The target was a HicB-like antitoxin domain protein from the Microgenomates group: MKLYKFTTVFIPEGDEPDAYYVDVPALPEVATGGDSLAEARFMAQDALELVVLSRLEEGESIPSDKKPRRVPKGAVVEEILITVAHEVKSSPLTPDVKATFA

The starting binder was a 119-residue nanobody: QVKLQESGGGLVQPGESLTLSCAVSVRGFRFFIYGWYRQAPGKQREMVASIAANGAATYLDSVKGRFTVSRDNTKNTVKLQMNSLKPEDTAIYYCNALRASGGKWEQYWGQGTQVTVSS

Structure prediction before any mutation:
Amino acid sequence: MKLYKFTTVFIPEGDEPDAYYVDVPALPEVATGGDSLAEARFMAQDALELVVLSRLEEGESIPSDKKPRRVPKGAVVEEILITVAHEVKSSPLTPDVKATFA
Amino acid sequence: QVKLQESGGGLVQPGESLTLSCAVSVRGFRFFIYGWYRQAPGKQREMVASIAANGAATYLDSVKGRFTVSRDNTKNTVKLQMNSLKPEDTAIYYCNALRASGGKWEQYWGQGTQVTVSS
């Protein structure tokens, strides 16, 4: 089990009242959001765990944290802490993304 | 729900350019990564280009420098500019939307648009 920390930017969606989308500068594949800041926080933590696990199962490196270059107006910046347990035998989660062609 | 509709495919000669467009009907357009995939006859579908919410783009090595992916967050569209087209680029091109939700990847596909590069 390892601990990871990533700077996470919650940005007003603009078209939906109170909605936020999520940007993680170190992990661009984090794509999620919520209809409130509280929901977006929950979704961000969940997405970070999935993304880190996916990279580990693919044998990819986990980058160092990265600060946003620019913080949009109304955005909330937080550091999100996650824990991930990774074992070589866990296999099915990643093949579905790769096996969209099978 | 999420709906993706590609347009802009066609028949062109080698060296010519095409612009593919993907109209996305979704709540929370910015919640997704968008991508372009292609599939030639008898081949596996492959990722051609991907663009994150922050504008970061990733490309298949064989198209780097020739193809550019972009997204317009006001018009809810994703575009693929394809320059210097080669016969090897002949394929059906699919728009893809991807996000993380509920501990899993959610993925949506368009119906595809044919690109044919023929001498």

The site on the target included a loop running through Ala31 to Asp35, a strand carrying Tyr21 and Asp23, and a helical surface from Glu39 to Arg55. Numbering is sequential along each chain and follows no antibody scheme. Every structure and binding outcome here was computed, and none was measured.

We begin with Tyr34→Met in the binder's CDR1, where the tyrosine had no consistent contact with the target. This candidate was far inferior by the score to the parent sequence, meaning the best design so far. It had no reliable predicted placement. The contacts did not explain why, though the tyrosine may have supported the nanobody's own fold.

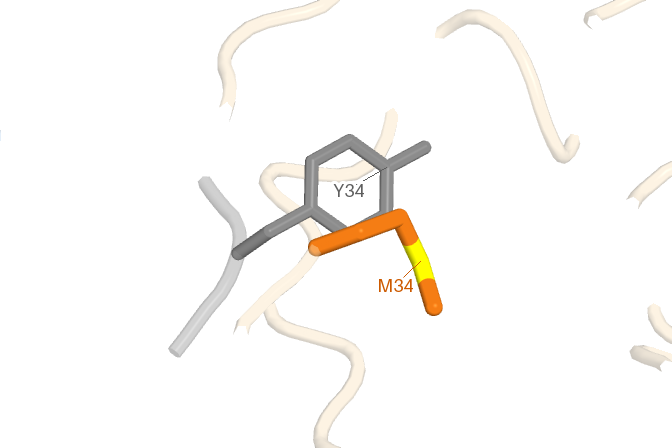
Tyr34→Met, with the old side chain gray and the new one orange; target residues, blue in other close-ups, are too distant to appear. The close-ups each come from a single predicted structure, whose polar contacts are dashed; the text counts only contacts that most of the models share.

Next came Phe31→Asn + Asn54→Lys + Gly102→Lys + Trp105→Gly. Phe31 had rested against the target's Tyr21 and Thr32 to Gly34, while Asn54, Gly102 and Trp105 had hydrogen-bonded to its Asp23, Asp46 and Ser54, respectively. The candidate scored as far inferior. No dependable complex emerged, and with all three CDRs altered, no single substitution could be blamed.

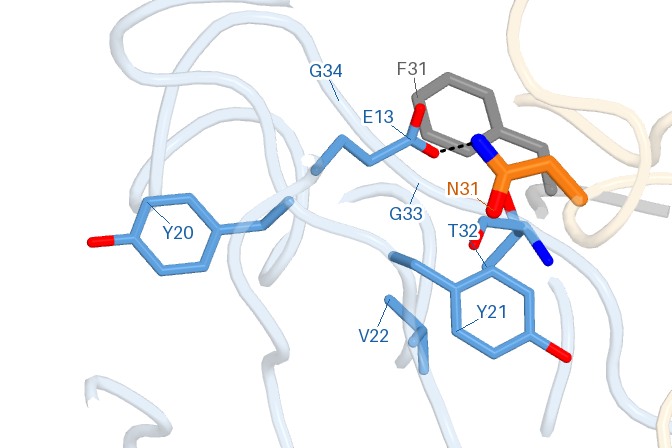
Phe31→Asn beside target Tyr21 and Thr32 to Gly34.

Phe31→Tyr added just a hydroxyl to the ring lying against target Tyr21 and Thr32 to Gly34. By the score, it was far inferior. The binder's position became uncertain, suggesting that this spot tolerated a longer, more polar ring poorly.

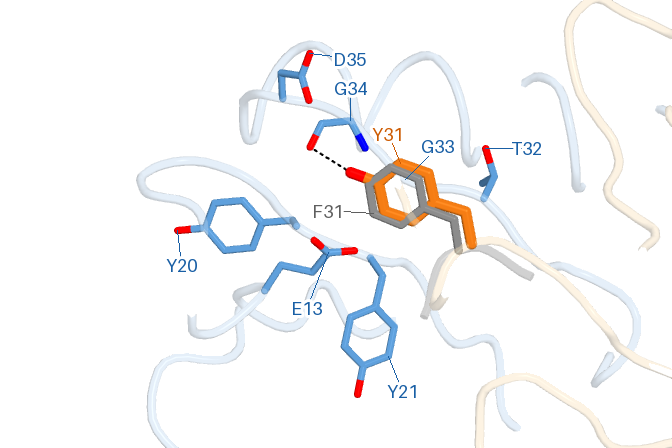
Phe31→Tyr with target Glu13, Tyr21 and Thr32 to Asp35.

One position along, Phe32→Thr replaced a ring that only grazed target Ala31. The result was far inferior to the parent sequence and could not be placed with confidence. So slight a contact hardly explained this; perhaps the ring helped shape CDR1.

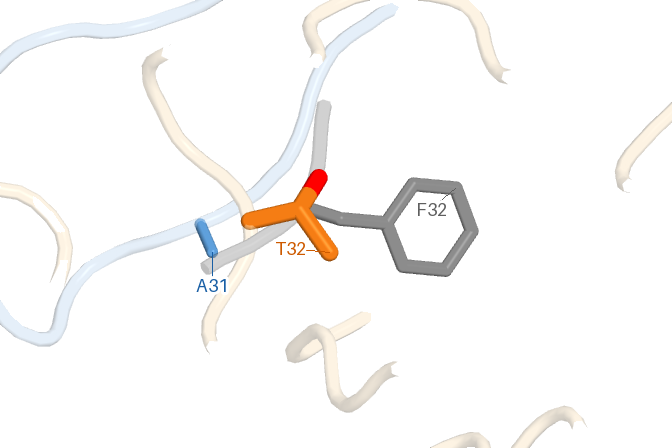
Phe32→Thr near target Ala31.

In Phe31→Tyr + Ala52→Ser + Asn54→Asp + Gln107→Leu, the old residues had touched, in order, the target's Tyr21 region, Pro28, Asp23 and, faintly, Thr100. The combination proved far inferior, with no trustworthy arrangement of the chains. An aspartate facing target Asp23 might have been repelled, but Phe31→Tyr had already caused a large loss alone.

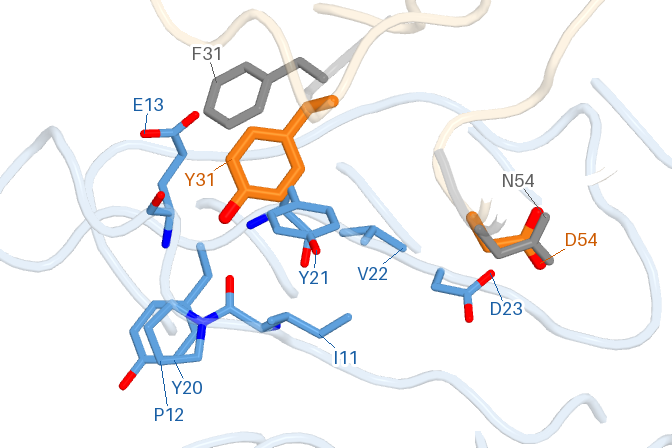
Phe31→Tyr + Asn54→Asp laid onto the earlier design's pose, near target Tyr21 and Asp23.

Then came Phe29→Lys + Arg30→Ile + Asn54→Leu + Gly102→Asp. Phe29 had brushed target Glu13, and the other three had hydrogen-bonded to target Tyr21, Asp23 and Asp46. This candidate was inferior by the score, and its placement was unresolved. Losing polar side chains or bringing an acid toward target Asp46 could each have contributed.

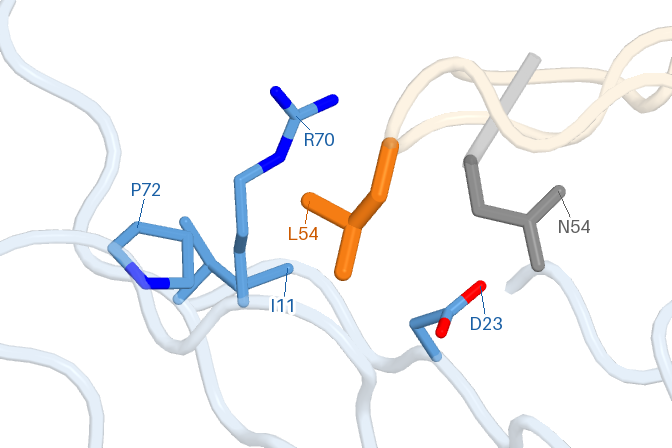
Asn54→Leu among target Ile11, Asp23, Arg70 and Pro72.

In CDR3, Trp105→Phe changed a residue that lay against target Leu50, Val51 and Val97 and hydrogen-bonded to Ser54. It was far superior by the score and became the parent sequence. Phenylalanine kept target Leu50 and Val51 and reached Leu93, while the hydrogen bond disappeared, as did binder Arg99's contact with target Ala31. The smaller ring probably fitted this hydrophobic patch more comfortably.

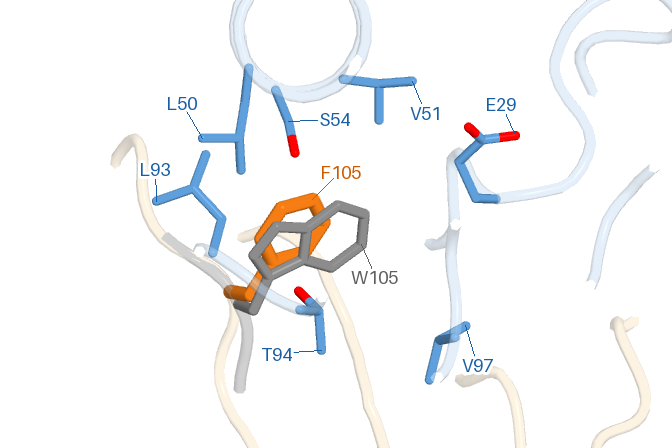
Trp105→Phe with target Leu50, Val51, Ser54, Leu93 and Val97.

On this new background, Phe31→Tyr again altered the ring beside target Tyr21 and Thr32 to Gly34. It came out far inferior. This time the tyrosine kept those contacts, touched target Glu13 and hydrogen-bonded to the Gly34 backbone. The added contacts did not explain the loss, although stripping water from a hydroxyl can cost more than a new bond repays.

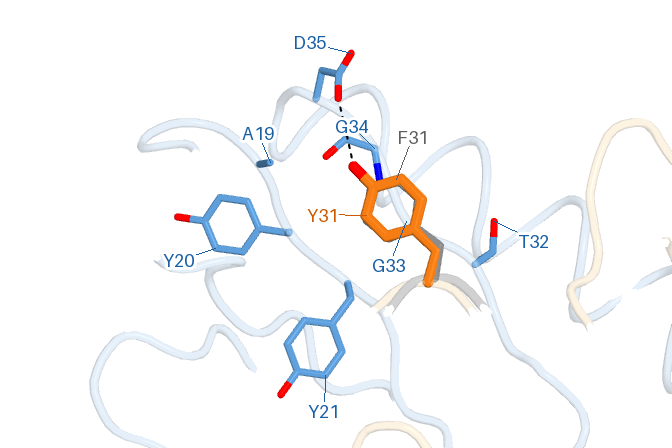
Phe31→Tyr against target Tyr20, Tyr21 and Thr32 to Asp35.

Phe31→Ile put a branched aliphatic side chain in place of that same ring at the target's strand and loop. The score rated it far inferior, and no convincing complex was predicted. Hydrophobicity alone seemed insufficient here; the flat shape probably mattered too.

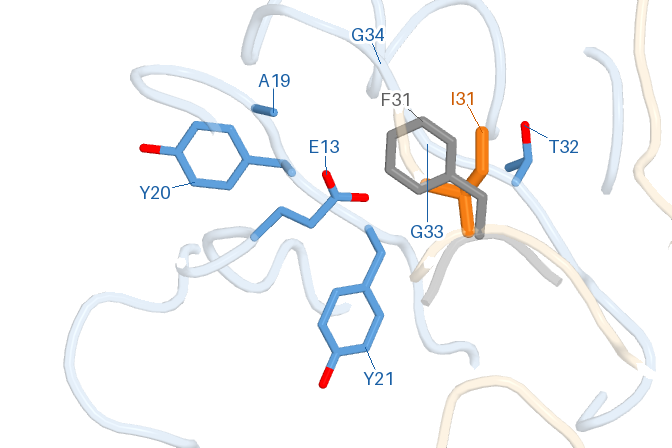
Phe31→Ile near target Tyr21 and Thr32 to Gly34.

Arg30→Asn shortened a side chain that had leaned on target Tyr21 and hydrogen-bonded to it. The candidate was superior by the score and was carried forward. Asparagine still touched Tyr21, but now bonded to target Glu13 through both side chain and backbone. Binder Phe29 gained a backbone bond to that glutamate, while binder Arg27 lost contact with target Glu16. The shorter residue may have let CDR1 settle around Glu13.

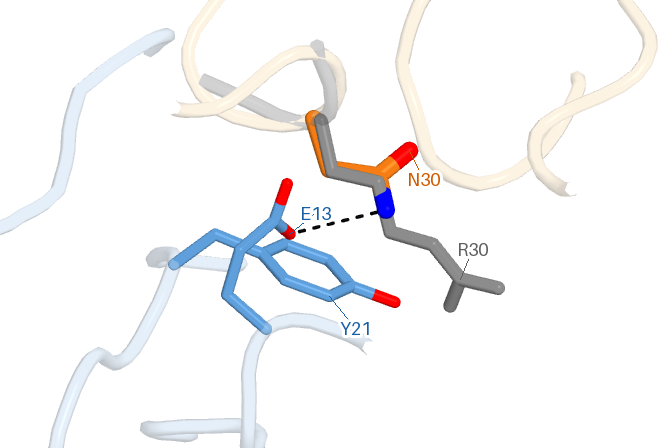
Arg30→Asn with target Glu13 and Tyr21.

In CDR2, Asn54→Leu replaced the amide that hydrogen-bonded to target Asp23. This was inferior to the parent sequence. Leucine touched target Ile11, Asp23 and Pro72, but the bond was gone, and binder residues 29 to 31 lost contacts with target Glu13. The extra packing apparently failed to make up for those interactions.

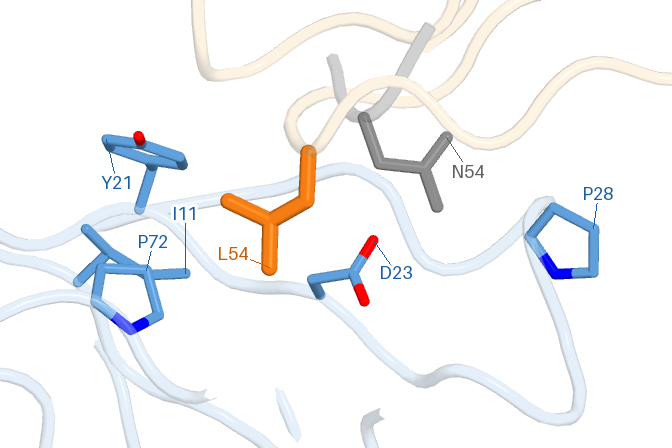
Asn54→Leu beside target Ile11, Asp23 and Pro72.

Phe105→Tyr modified a ring that by now lay against target Leu50, Val51, Ser54 and Val97. The score was about level, so phenylalanine stayed. Tyrosine retained only Leu50 and Val97 of those partners, yet a hydroxyl seemed tolerable here, unlike at binder position 31.

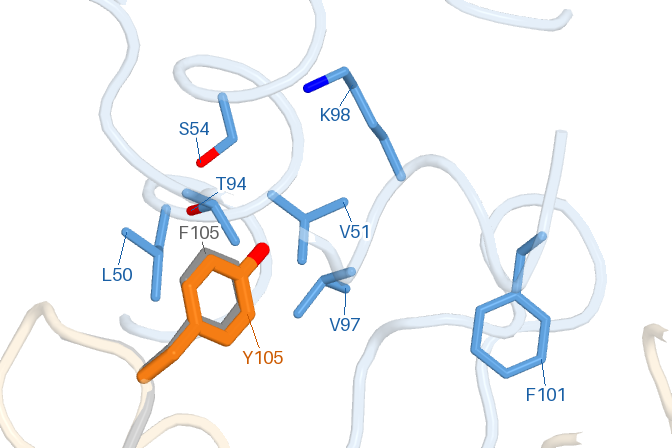
Phe105→Tyr with target Leu50, Val51, Ser54 and Val97.

The next candidate was Phe31→Ile + Ile33→Lys + Leu98→Val + Lys104→Leu. Besides Phe31's strand and loop contacts, Ile33 had rested on target Glu29 and Ala31, Leu98 had skimmed target Ala31 and Val97, and Lys104 had grazed target Leu50. It was inferior by the score. Ile31 held target Thr32 and Gly33 but lost Glu13, Tyr21 and Gly34, and the other new residues made only glancing contacts. Thinner CDR1 packing was a plausible cause, though the substitutions' shares were unclear.

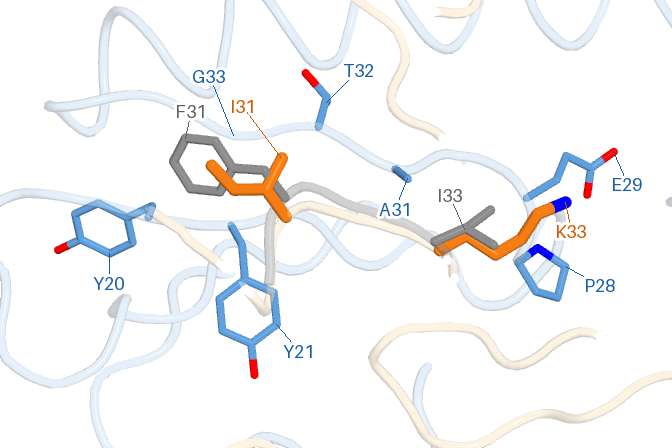
Phe31→Ile + Ile33→Lys near target Tyr21, Glu29, Ala31 and Thr32.

Phe31→Leu + Ser50→Leu + Ala100→Leu + Ser101→Gly changed that same ring together with Ala100, which had made backbone bonds to target Ala31 and Thr32 and touched Ala47. Ser50 had lightly met target Thr100, and Ser101 target Met43 and Asp46. The candidate was far inferior and had no reliable placement. Leucine might have crowded the backbone pairing at binder position 100, but losing the ring was another possibility.

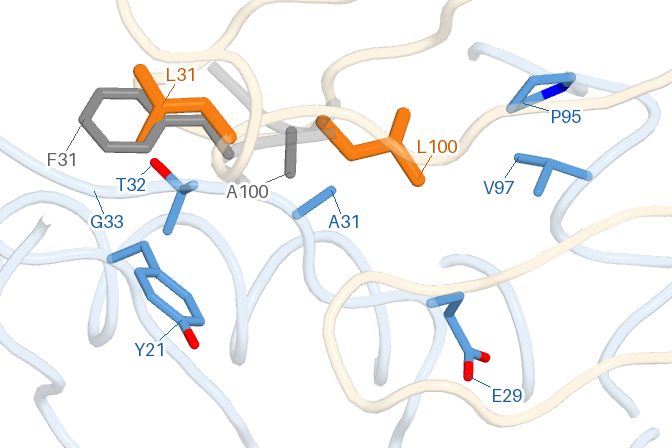
Phe31→Leu + Ala100→Leu with target Tyr21 and Ala31 to Gly33.

Gly102→Tyr added a side chain where only the backbone had bonded to target Asp46. The score was essentially unchanged, and the parent sequence stood. Tyrosine preserved the bond and lay against target Phe42 and Met43, so there appeared to be room for a ring, with little gain from it alone.

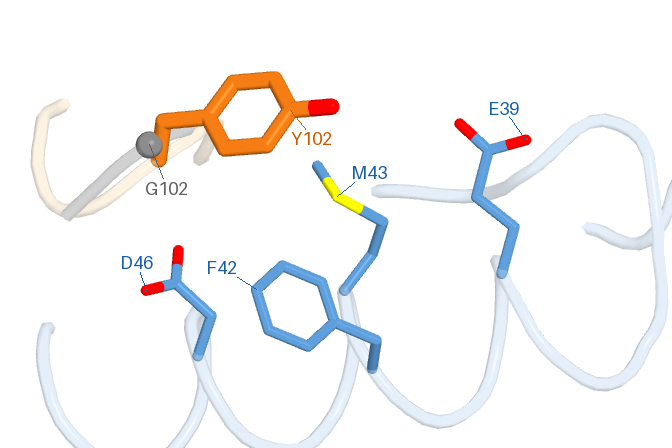
Gly102→Tyr beside target Phe42, Met43 and Asp46.

Ile33→Phe enlarged the residue resting on target Glu29 and Ala31. By the score, this was inferior. The ring kept Glu29 but traded Ala31 for target Pro28, which binder Ala52 now also touched. The compact isoleucine probably suited the space beside Ala31 better.

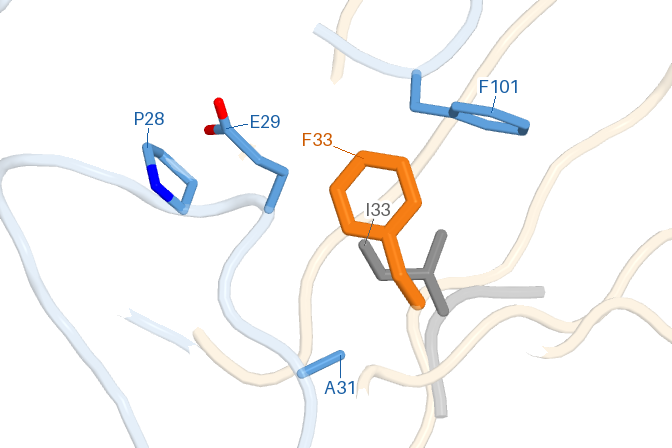
Ile33→Phe with target Pro28, Glu29 and Ala31.

In Gly28→His + Thr58→Lys + Ser101→Tyr + Gly102→Tyr, three old residues had made marginal contacts: Gly28 with target Glu13, Thr58 with target Phe101 and Ala102, and Ser101 with target Met43 and Asp46. Gly102 had supplied its backbone bond to target Asp46. The candidate scored as superior, and all four substitutions entered the parent sequence.

His28 met target Glu16 and hydrogen-bonded to Asp35. Both tyrosines lay against target Met43, with Tyr102 also reaching Phe42 and keeping its backbone bond, and binder Phe31 gained target Tyr20. Lys58, however, sat near target Arg55, a like charge. Broader coverage probably helped, but no one substitution could be credited, and Gly102→Tyr alone had been neutral.

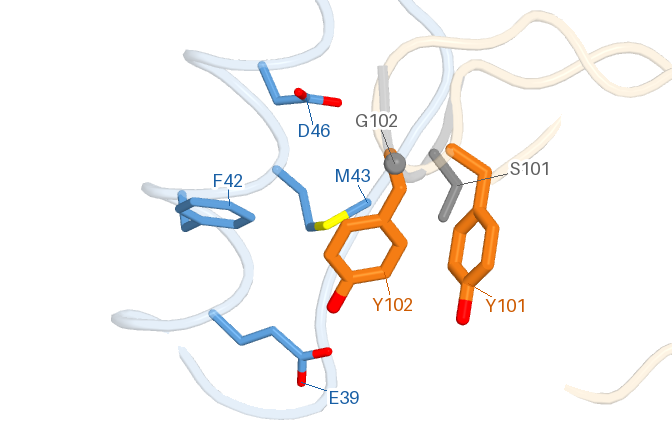
Ser101→Tyr + Gly102→Tyr with target Glu39, Phe42, Met43 and Asp46.

Tyr102→Leu exchanged the ring lying on target Phe42 and Met43. It roughly tied with the parent sequence and was not kept. Leucine lost Phe42 but retained Met43 and the backbone bond to target Asp46, while binder Tyr37 gained hydrogen bonds to the backbones of target Asp96 and Thr100. An aromatic side chain seemed optional here.

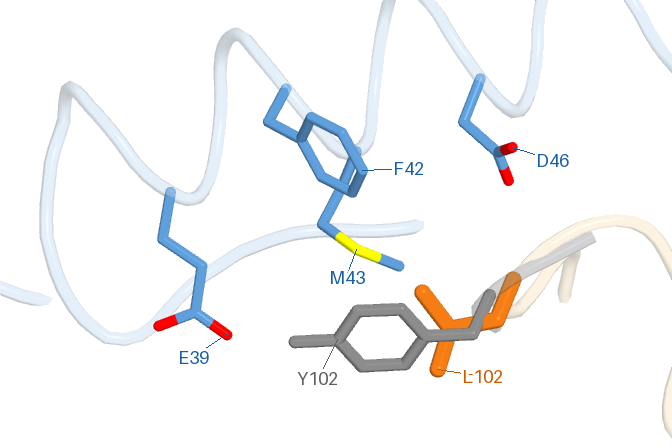
Tyr102→Leu near target Phe42, Met43 and Asp46.

The best design overall carried Gly28→His + Arg30→Asn + Thr58→Lys + Ser101→Tyr + Gly102→Tyr + Trp105→Phe. It was far superior to the start by the score, and its interface was confidently predicted.

Its sequence was: QVKLQESGGGLVQPGESLTLSCAVSVRHFNFFIYGWYRQAPGKQREMVASIAANGAAKYLDSVKGRFTVSRDNTKNTVKLQMNSLKPEDTAIYYCNALRAYYGKFEQYWGQGTQVTVSS

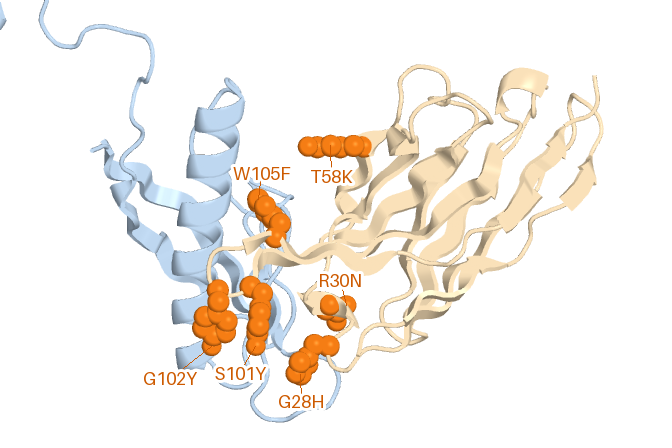
The whole final complex, with the target pale blue, the binder pale orange and side chains that differ from the start as orange spheres.

So what did this target want from a binder? In CDR1, the predictions favored phenylalanine at 31, against target Tyr21 and Thr32 to Gly34, flanked by asparagine at 30 for target Glu13 and isoleucine at 33 for target Ala31. In CDR2, they favored asparagine at 54, bonded to target Asp23. In CDR3, they preferred a single aromatic ring at 105 on the patch around target Leu50.

The favored design also kept binder Arg27's salt bridge to target Asp35, along with backbone bonds from binder Ala100 to target Ala31 and Thr32 and from binder positions 102 and 103 to target Asp46. Position 102 accepted glycine, tyrosine or leucine, while the binder's His28, Lys58 and Tyr101 were supported only as part of a group. The predictions argued against replacing the binder's Phe31, even with tyrosine, against phenylalanine at 33 or leucine at 54, and against treating its Phe32 and Tyr34 as expendable because they made little contact with the target.